Target, a Phytophthora retrotransposon gag domain-containing protein (possibly just one domain): MRAEAQSAAQASATNTASFAARPTTTKPVKMSVPTFDGKDSDSLVFWVREIEIALSAGQIYDARAQVAFALSNLGGRARAWAMACETATPGYFTSWSFMEQELRSTFLLANVAYRHRSSF

Starting design, a 94-residue minibinder: SEIEKERKRLKEKYEKRAEELKEENKGKSFEEFRKIIRKLQKEMEKAFAELLEKNGGKGLKEIEDTVIDVKFSFALIPALFLKEKKKREAAANN

Folding the sequences together gives this model.
Amino acid sequence: MRAEAQSAAQASATNTASFAARPTTTKPVKMSVPTFDGKDSDSLVFWVREIEIALSAGQIYDARAQVAFALSNLGGRARAWAMACETATPGYFTSWSFMEQELRSTFLLANVAYRHRSSF
Amino acid sequence: SEIEKERKRLKEKYEKRAEELKEENKGKSFEEFRKIIRKLQKEMEKAFAELLEKNGGKGLKEIEDTVIDVKFSFALIPALFLKEKKKREAAANN
């Protein structure tokens, strides 16, 4: 068993991280974040920013809670894709940072460059 | 239409290729495999851009929607690869 055999301690750390996501100063966690559905790559940058603002305002520090929050604000194909990844490999999205990287890699790139080049 | 037939052909070609690469590269690390899939994604995007140019920009919406579909399919493959890799590693350790 590799270092993840300390998973009992990590499960405790996960519980501690979940405890840390319940701060002493209670604030509403519900934020109005627009849904990202993967149809408009330009909206991804805006959506990522909105997620980050909501996580900060809600004082959501636990990695699993952050991922769950972001997943709950995906729709359409983006949600279907993310859920399929989690079904294939539970915990595939290990952090919001990794999830953001995957979303950017999937949705952000070449359409913007192509549209810019096509000046008709 | 001929544009629609070629769009569907390219979609099927690249989705099949991504599955083939998963099997061909099952001995590689997760990070090496993600890099391979991202390279294939760039090739796929170029192929659809060429289809659009050859047809004078006709079918732009449908081509863009298809590229998103294929990107979505490609983005799932590394999770399947990782599942299989972890399964093999767990079996070797047990």
């Amino acid at each position: 068993m590799r270092a993840e055999a300390q998973s009992a301690a990590q499960a405790s750390a996960t519980n501690t991280a979940s405890f840390a996501a319940r701060p002493t100063t209670t604030k509403p966690v519900k934020m109005s974040v627009p849904t990202f559905d993967g149809k408009d790559s330009d909206s991804l940058v805006f959506w990522v920013r909105e997620i980050e603002i909501a996580l900060s305002a809600g004082q959501i520090y636990d990695a699993r809670a952050q991922v769950a929050f972001a997943l709950s604000n995906l729709g359409g194909r983006a949600r279907a894709w993310a859920m399929a990844c989690e079904t294939a490999t539970p915990g595939y999205f290990t952090s919001w940072s990794f999830m953001e990287q995957e979303l950017r890699s999937t949705f952000l790139l070449a359409n913007v460059a192509y549209r810019h080049r096509s000046s008709f | 239409s001929e544009i629609e037939k070629e769009r569907k052909r390219l979609k099927e070609k690249y989705e099949k290729r991504a599955e083939e690469l998963k099997e061909e590269n099952k001995g590689k690390s997760f990070e090496e495999f993600r890099k391979i899939i991202r390279k294939l994604q760039k090739e796929m995007e170029k192929a659809f851009a060429e289809l659009l140019e050859k047809n004078g920009g006709k079918g732009l919406k449908e081509i863009e929607d298809t590229v998103i579909d294929v990107k979505f399919s490609f983005a799932l493959i590394p999770a399947l690869f990782l599942k299989e890799k972890k399964k093999r590693e767990a079996a070797a350790n047990n």

The target site was mostly helical, offering aromatic surface at W81, Y92, F98 and F107, small side chains at A84, C85 and A88, and charges at R77 and E102. The binder faced it with its second helix (including F30, R34 and Q41) and its third (including D69, F72 and L76). Every structure and binding outcome here was computed, and none was measured. Each round edited the best design so far, called the reference, which changed only where stated.

Round 1 was R34K+K86L. R34 had rested against target F98 and formed a salt bridge with target E102, while K86 only grazed target T89. The model said the pair greatly weakened the interface. K34 kept F98 but lost the bridge, and L86 found no steady partner. The lost bridge was one suspect, but these contacts could not separate the two edits.

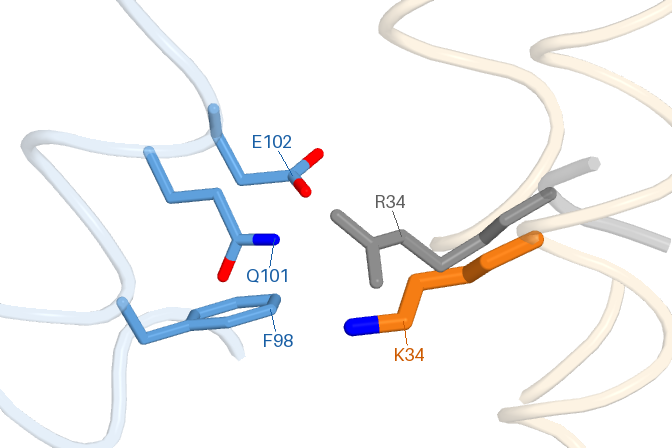
R34K near target F98, Q101 and E102, with the old side chain gray, the new one orange and target residues blue. Dashes in these pictures mark polar contacts in a single prediction; some don't hold up in repeat predictions, and the text doesn't count them.

Round 2 was F30N+E45N. F30 had nestled against target Y92 and F98, and E45 had no regular contact. Carrying both edits, the binder was predicted to bind far worse than the reference. It could not be placed reliably, so there were no new contacts to read. A small polar amide was probably a poor substitute for a ring between aromatics.

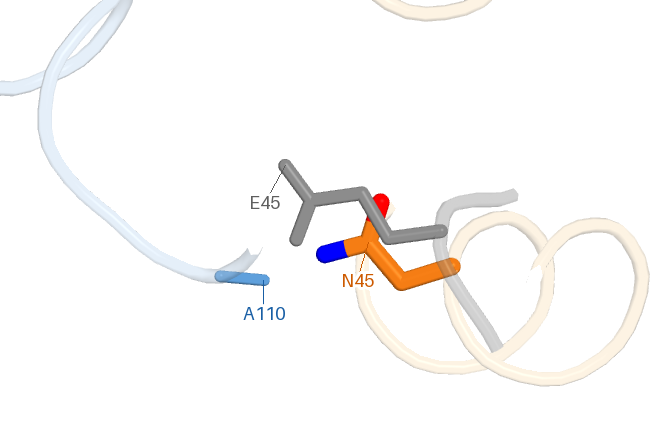
E45N near target A110, with the variant laid onto the earlier pose.

Round 3 was R38Y+I68L+K71H. R38 had paired with target E102 and touched S105, I68 had skimmed target G38, K39, R77 and F107, and K71 had leaned on target T106. For predicted binding, the set was strongly detrimental. L68 settled against target R77, F107 and L109, and H71 hydrogen-bonded to the T106 backbone, but Y38 only brushed S105. Losing R38's charge pairing may have outweighed those gains.

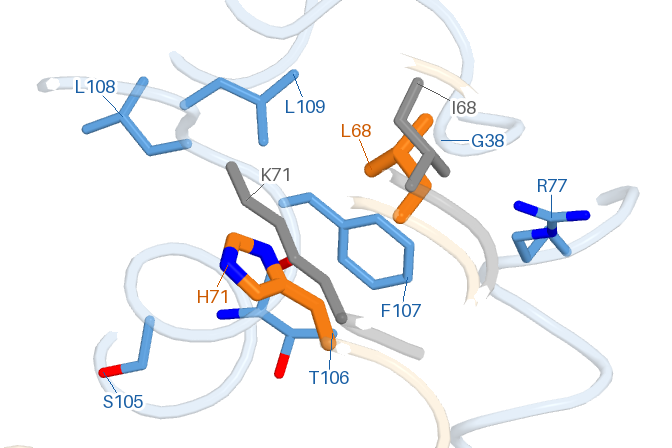
K71H and I68L near target R77, T106, F107 and L109.

Round 4 was F30N+Q41E+D69N. F30 had lain against target Y92 and F98, Q41 had hydrogen-bonded to the target S105 backbone, and D69 had bridged to target R77. The model gave a much weaker interface. The pose shifted, N30 left the aromatics and E41 lost the backbone bond, though N69 still hydrogen-bonded to R77. A second poor result with F30N suggested that position needed a hydrophobic side chain.

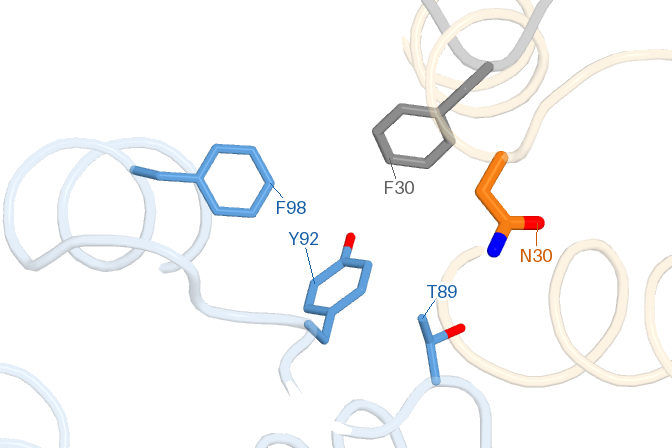
F30N near target T89, Y92 and F98.

Round 5 was L80I+L82Q. L80 had lightly touched target A88, and L82 had covered target T89 and Y92. This binder was expected to bind far worse than the reference. I80 lost steady contact and Q82 only grazed T89, so thinner nonpolar coverage around that target loop was a plausible cause.

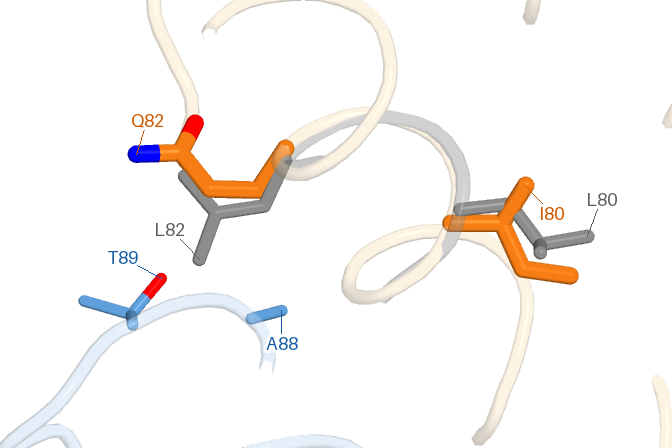
L82Q and L80I near target A88 and T89, with the old binder laid onto the new pose.

Round 6 was I68L+D69E. I68 had made glancing contacts around target F107, and D69 had held target R77. In the prediction, the pair was detrimental to binding. L68 merely brushed R77, and E69 had no steady partner. Glutamate kept the charge, but its extra carbon may have misplaced it.

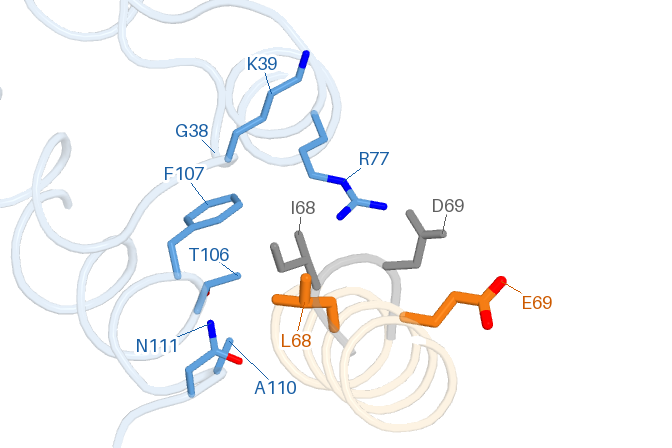
I68L and D69E near target K39, R77 and F107.

Round 7 was Q41R+I68K+L82I. Q41 had bonded to the target S105 backbone, I68 had sat loosely near target F107, and L82 had contacted target T89 and Y92. The model said these edits weakened the interface. R41 bonded further to S105, K68 reached target L109 and I82 moved to target A88. The pose shifted, parting F30 from target F98 and F72 from target W81, which perhaps cost more than the new contacts repaid.

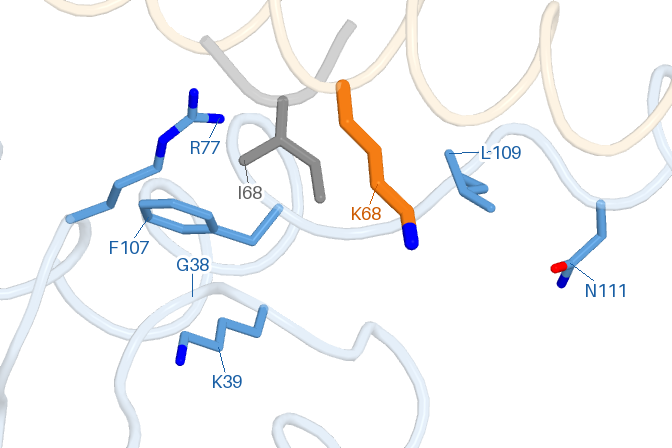
I68K near target R77, F107 and L109.

Round 8 was E64L+I68M. E64 had no steady partner, and I68 had only its light contacts near target K39 and F107. With these edits, the binder was predicted to bind like the reference. M68 lay against target K39 and L109, and L64 grazed L109. A shifted pose added backbone hydrogen bonds but lost contacts with target F98 and W81, apparently an even trade.

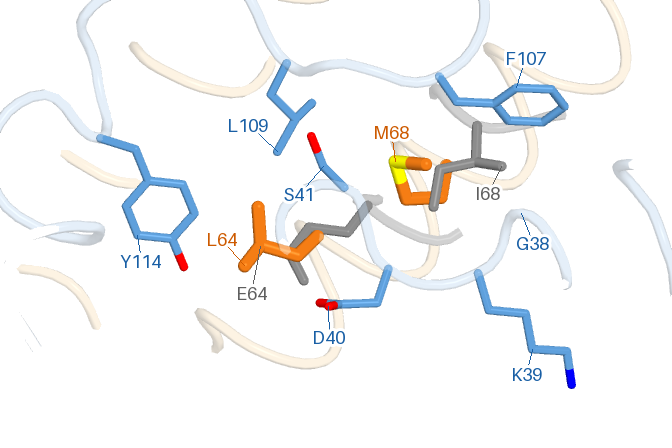
I68M and E64L near target K39, F107 and L109.

Round 9 was F72Y+L76P. F72 had pressed against target R77, A78 and W81, and L76 against target A84 and C85. For modelled binding, the pair was severely detrimental. No trustworthy pose emerged. Proline lacks the backbone NH a helix needs and probably distorted this stretch, leaving tyrosine's own effect unknown.

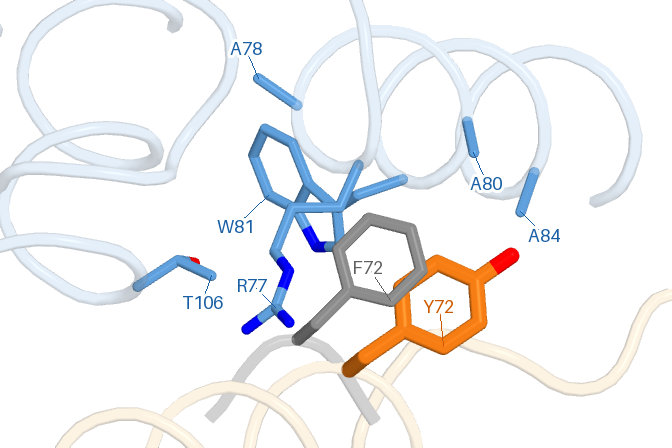
F72Y near target R77, A78 and W81.

Round 10 was L60E+F72M+L76V. L60 had brushed target Y114, F72 had met target R77, A78 and W81, and L76 had covered target A84 and C85. The model said the trio strengthened the interface, and it became the reference. M72 spanned target R77, W81, T106 and F107, V76 kept A84, and E60 had no steady partner in this model. D65 also gained a bridge to R77, and I68 settled onto F107. Flexible methionine and smaller valine may have seated the helix better, though no edit was isolated.

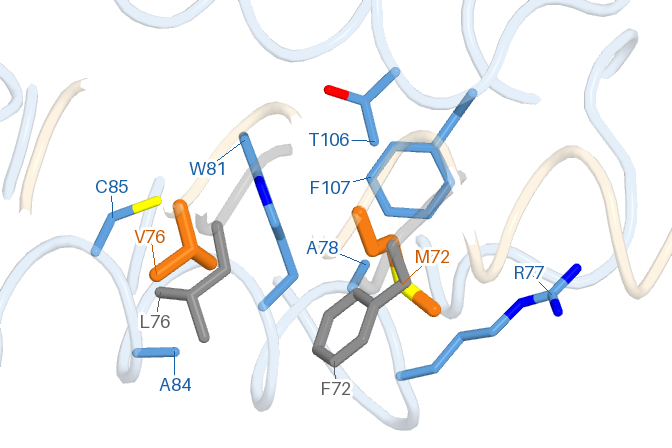
F72M and L76V near target R77, W81, A84 and F107.

Round 11 was K71N+P78I. K71 now bonded to the backbone of target S105 and L108 while touching T106, and P78 grazed target Y92. Carrying the pair, the binder was predicted to bind better, and it became the new reference. N71 hydrogen-bonded to the T106 backbone, I78 still only grazed Y92, and F30 and L82 regained target F98 and Y92, respectively. The compact amide may have fitted well, or removing proline may have steadied the helix.

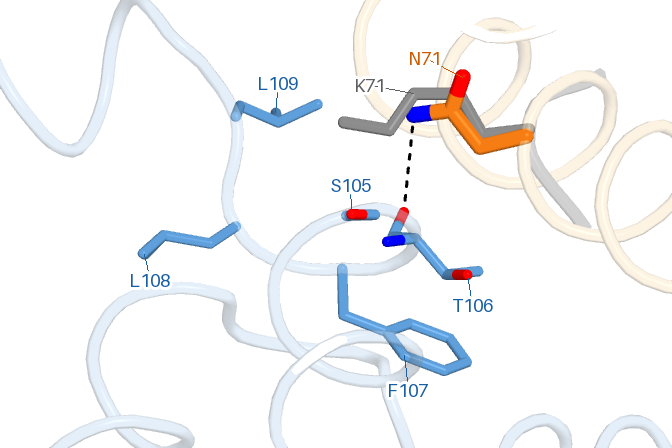
K71N near target S105, T106 and L108.

Round 12 was D69S+N71Y. D69 had paired with target R77, and N71 had bonded to the target T106 backbone. As far as predicted binding went, this was highly detrimental. S69 lost steady contact, and Y71 lay against target T106 and L109 without the hydrogen bond. Added bulk apparently could not replace those polar links.

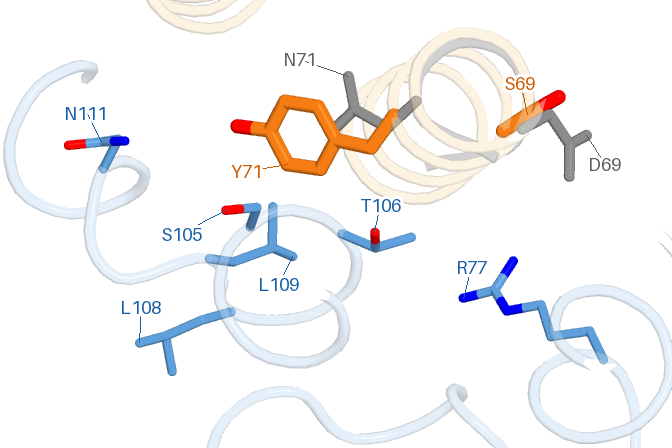
N71Y and D69S near target R77, T106 and L109.

Round 13 was R34H+L52I+A75R. R34 had engaged target F98 and E102, L52 had no steady contact, and A75 had touched target W81. The model left the interface about as strong as before. H34 kept F98 and hydrogen-bonded to E102, I52 reached target Y114, and R75 bridged to E102 while retaining W81. The new bridge may simply have replaced the old one.

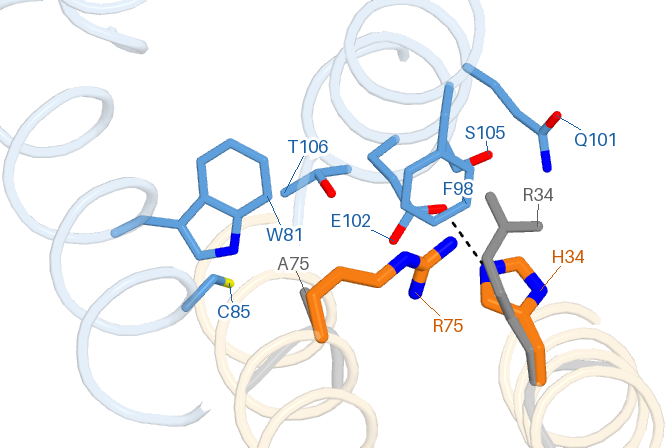
A75R and R34H near target W81, F98 and E102, with the old binder laid onto the new pose.

Round 14 was A75R+L82K. A75 had sat against target W81, and L82 against target T89 and Y92. The variant was expected to bind like the reference. R75 again bridged to target E102, while K82 kept only T89 and I78 took up Y92. Leucine was evidently replaceable here, perhaps because lysine's long stem still covered T89.

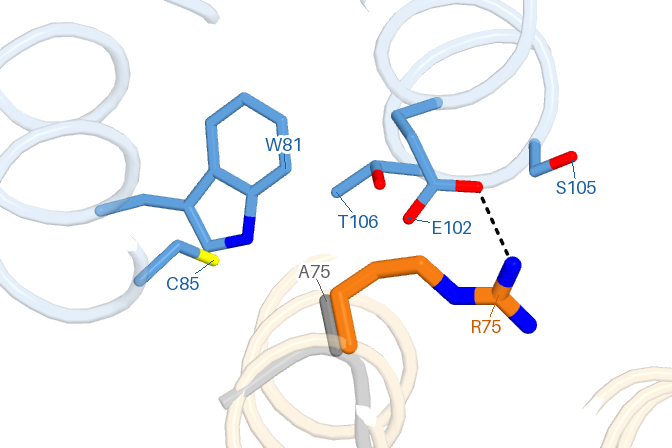
A75R near target W81 and E102.

Round 15 was R34A+Q41D+L82V. R34 had held target F98 and E102, Q41 the target S105 backbone, and L82 target T89 and Y92. Computed binding suffered greatly. A34 and D41 lost their partners, V82 made only glancing contact, and F30 slipped off Y92. All three replacements were shorter and probably lacked the reach.

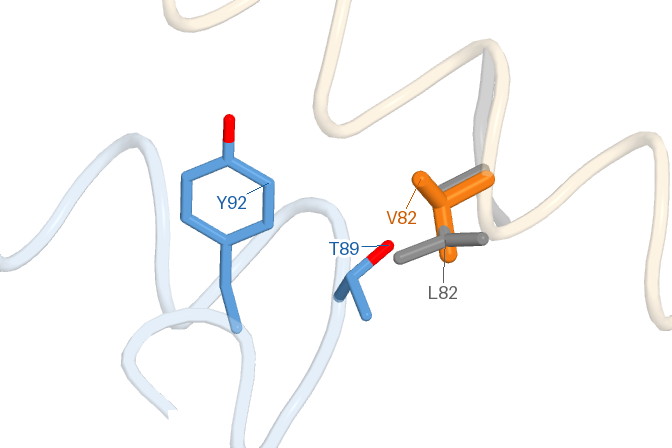
L82V near target T89 and Y92.

Round 16 was K13Y+A75R. K13, in the first helix, had no steady target contact, and A75 had touched target W81. The model said interface strength stayed about the same. Y13 stayed unengaged, and R75 again added the bridge to target E102. This was the cleanest sign that the bridge brought no net gain, possibly because R34 and R38 already served that carboxylate.

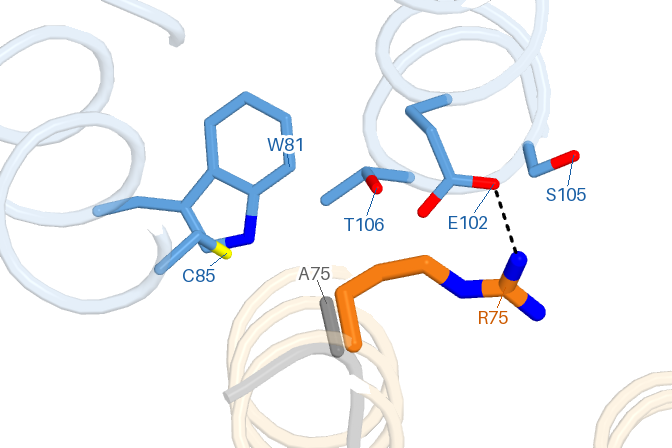
A75R beside target W81, E102 and T106.

Round 17 was F30M+R34Y+D65E. F30 had contacted target Y92 and F98, R34 target F98 and E102, and D65 target R77. So edited, the binder was predicted to match the reference. M30 only grazed Y92 and E65 only grazed R77, but Y34 lay against F98 and hydrogen-bonded to target Q101 and E102. Tyrosine may have compensated, and methionine, unlike asparagine, kept position 30 hydrophobic.

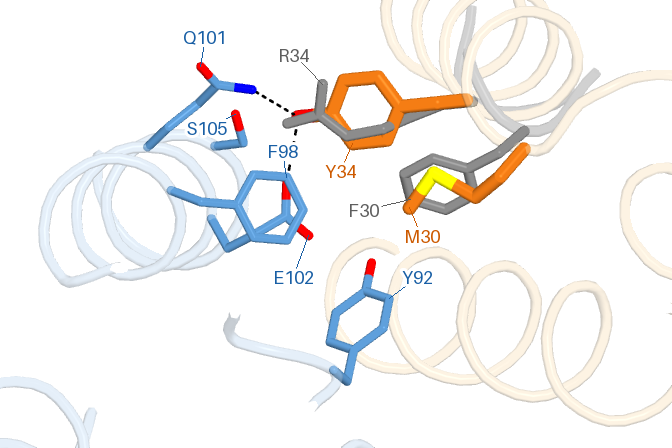
R34Y and F30M near target Y92, F98, Q101 and E102.

Round 18 was E60D+D69N+I78Q. In the reference, E60 had bridged to target R115, D69 to target R77, and I78 had brushed target Y92. For predicted binding, the set was neutral. D60 lost its partner, N69 hydrogen-bonded to R77, and Q78 bonded to target Y92 and E102. Position 69 thus seemed to need the right reach to R77 more than a charge, which made D69N a less likely culprit in round 4.

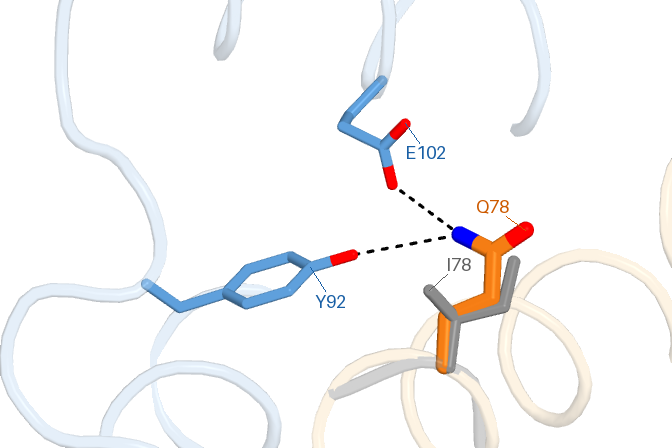
I78Q near target Y92 and E102.

Round 19 was R34M+E60A. R34 had touched target F98 and bridged to E102, and E60 had bridged to target R115. The model left interface strength essentially intact. M34 kept F98 and A60 had no steady contact, so both bridges looked dispensable. K34 had also kept F98, so the contacts did not explain round 1, where K86L or the earlier background may have mattered.

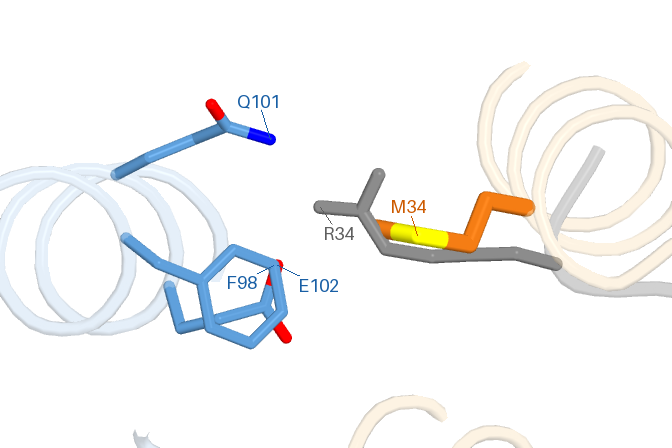
R34M near target F98, Q101 and E102.

The best design was the round 11 reference, carrying L60E+K71N+F72M+L76V+P78I. It had a confidently modelled interface and was predicted to bind far better than the start.

Final design: SEIEKERKRLKEKYEKRAEELKEENKGKSFEEFRKIIRKLQKEMEKAFAELLEKNGGKGEKEIEDTVIDVNMSFAVIIALFLKEKKKREAAANN

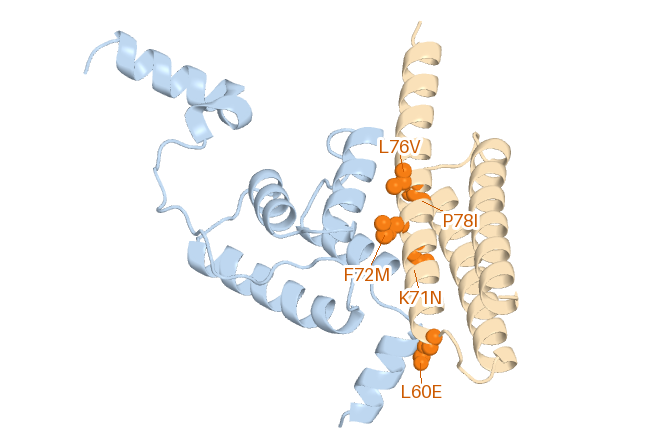
The final complex, with the target pale blue, the binder pale orange and side chains that differ from the start as orange spheres.

The predictions favored a third helix lying closely along the target, with flexible, nonpolar M72 across target W81 and F107, compact V76 on target A84, and A79, L80 and L82 around target A88, T89 and Y92. They also favored a small amide at 71 for the target T106 backbone, and aspartate or asparagine at 69 for target R77. On the second helix, they favored a hydrophobic residue at 30, enough side chain at 34 to cover target F98, and keeping R38 and Q41 for target E102 and S105.

Extra charge pairing through 75 brought no predicted gain, and the bridges from 34 and 60 could be spared. Worth avoiding were asparagine at 30, proline at 76, rings at 71, serine or glutamate at 69, and shortening 34, 41 and 82 together. Since edits always came in groups, these preferences remained inferences about each position.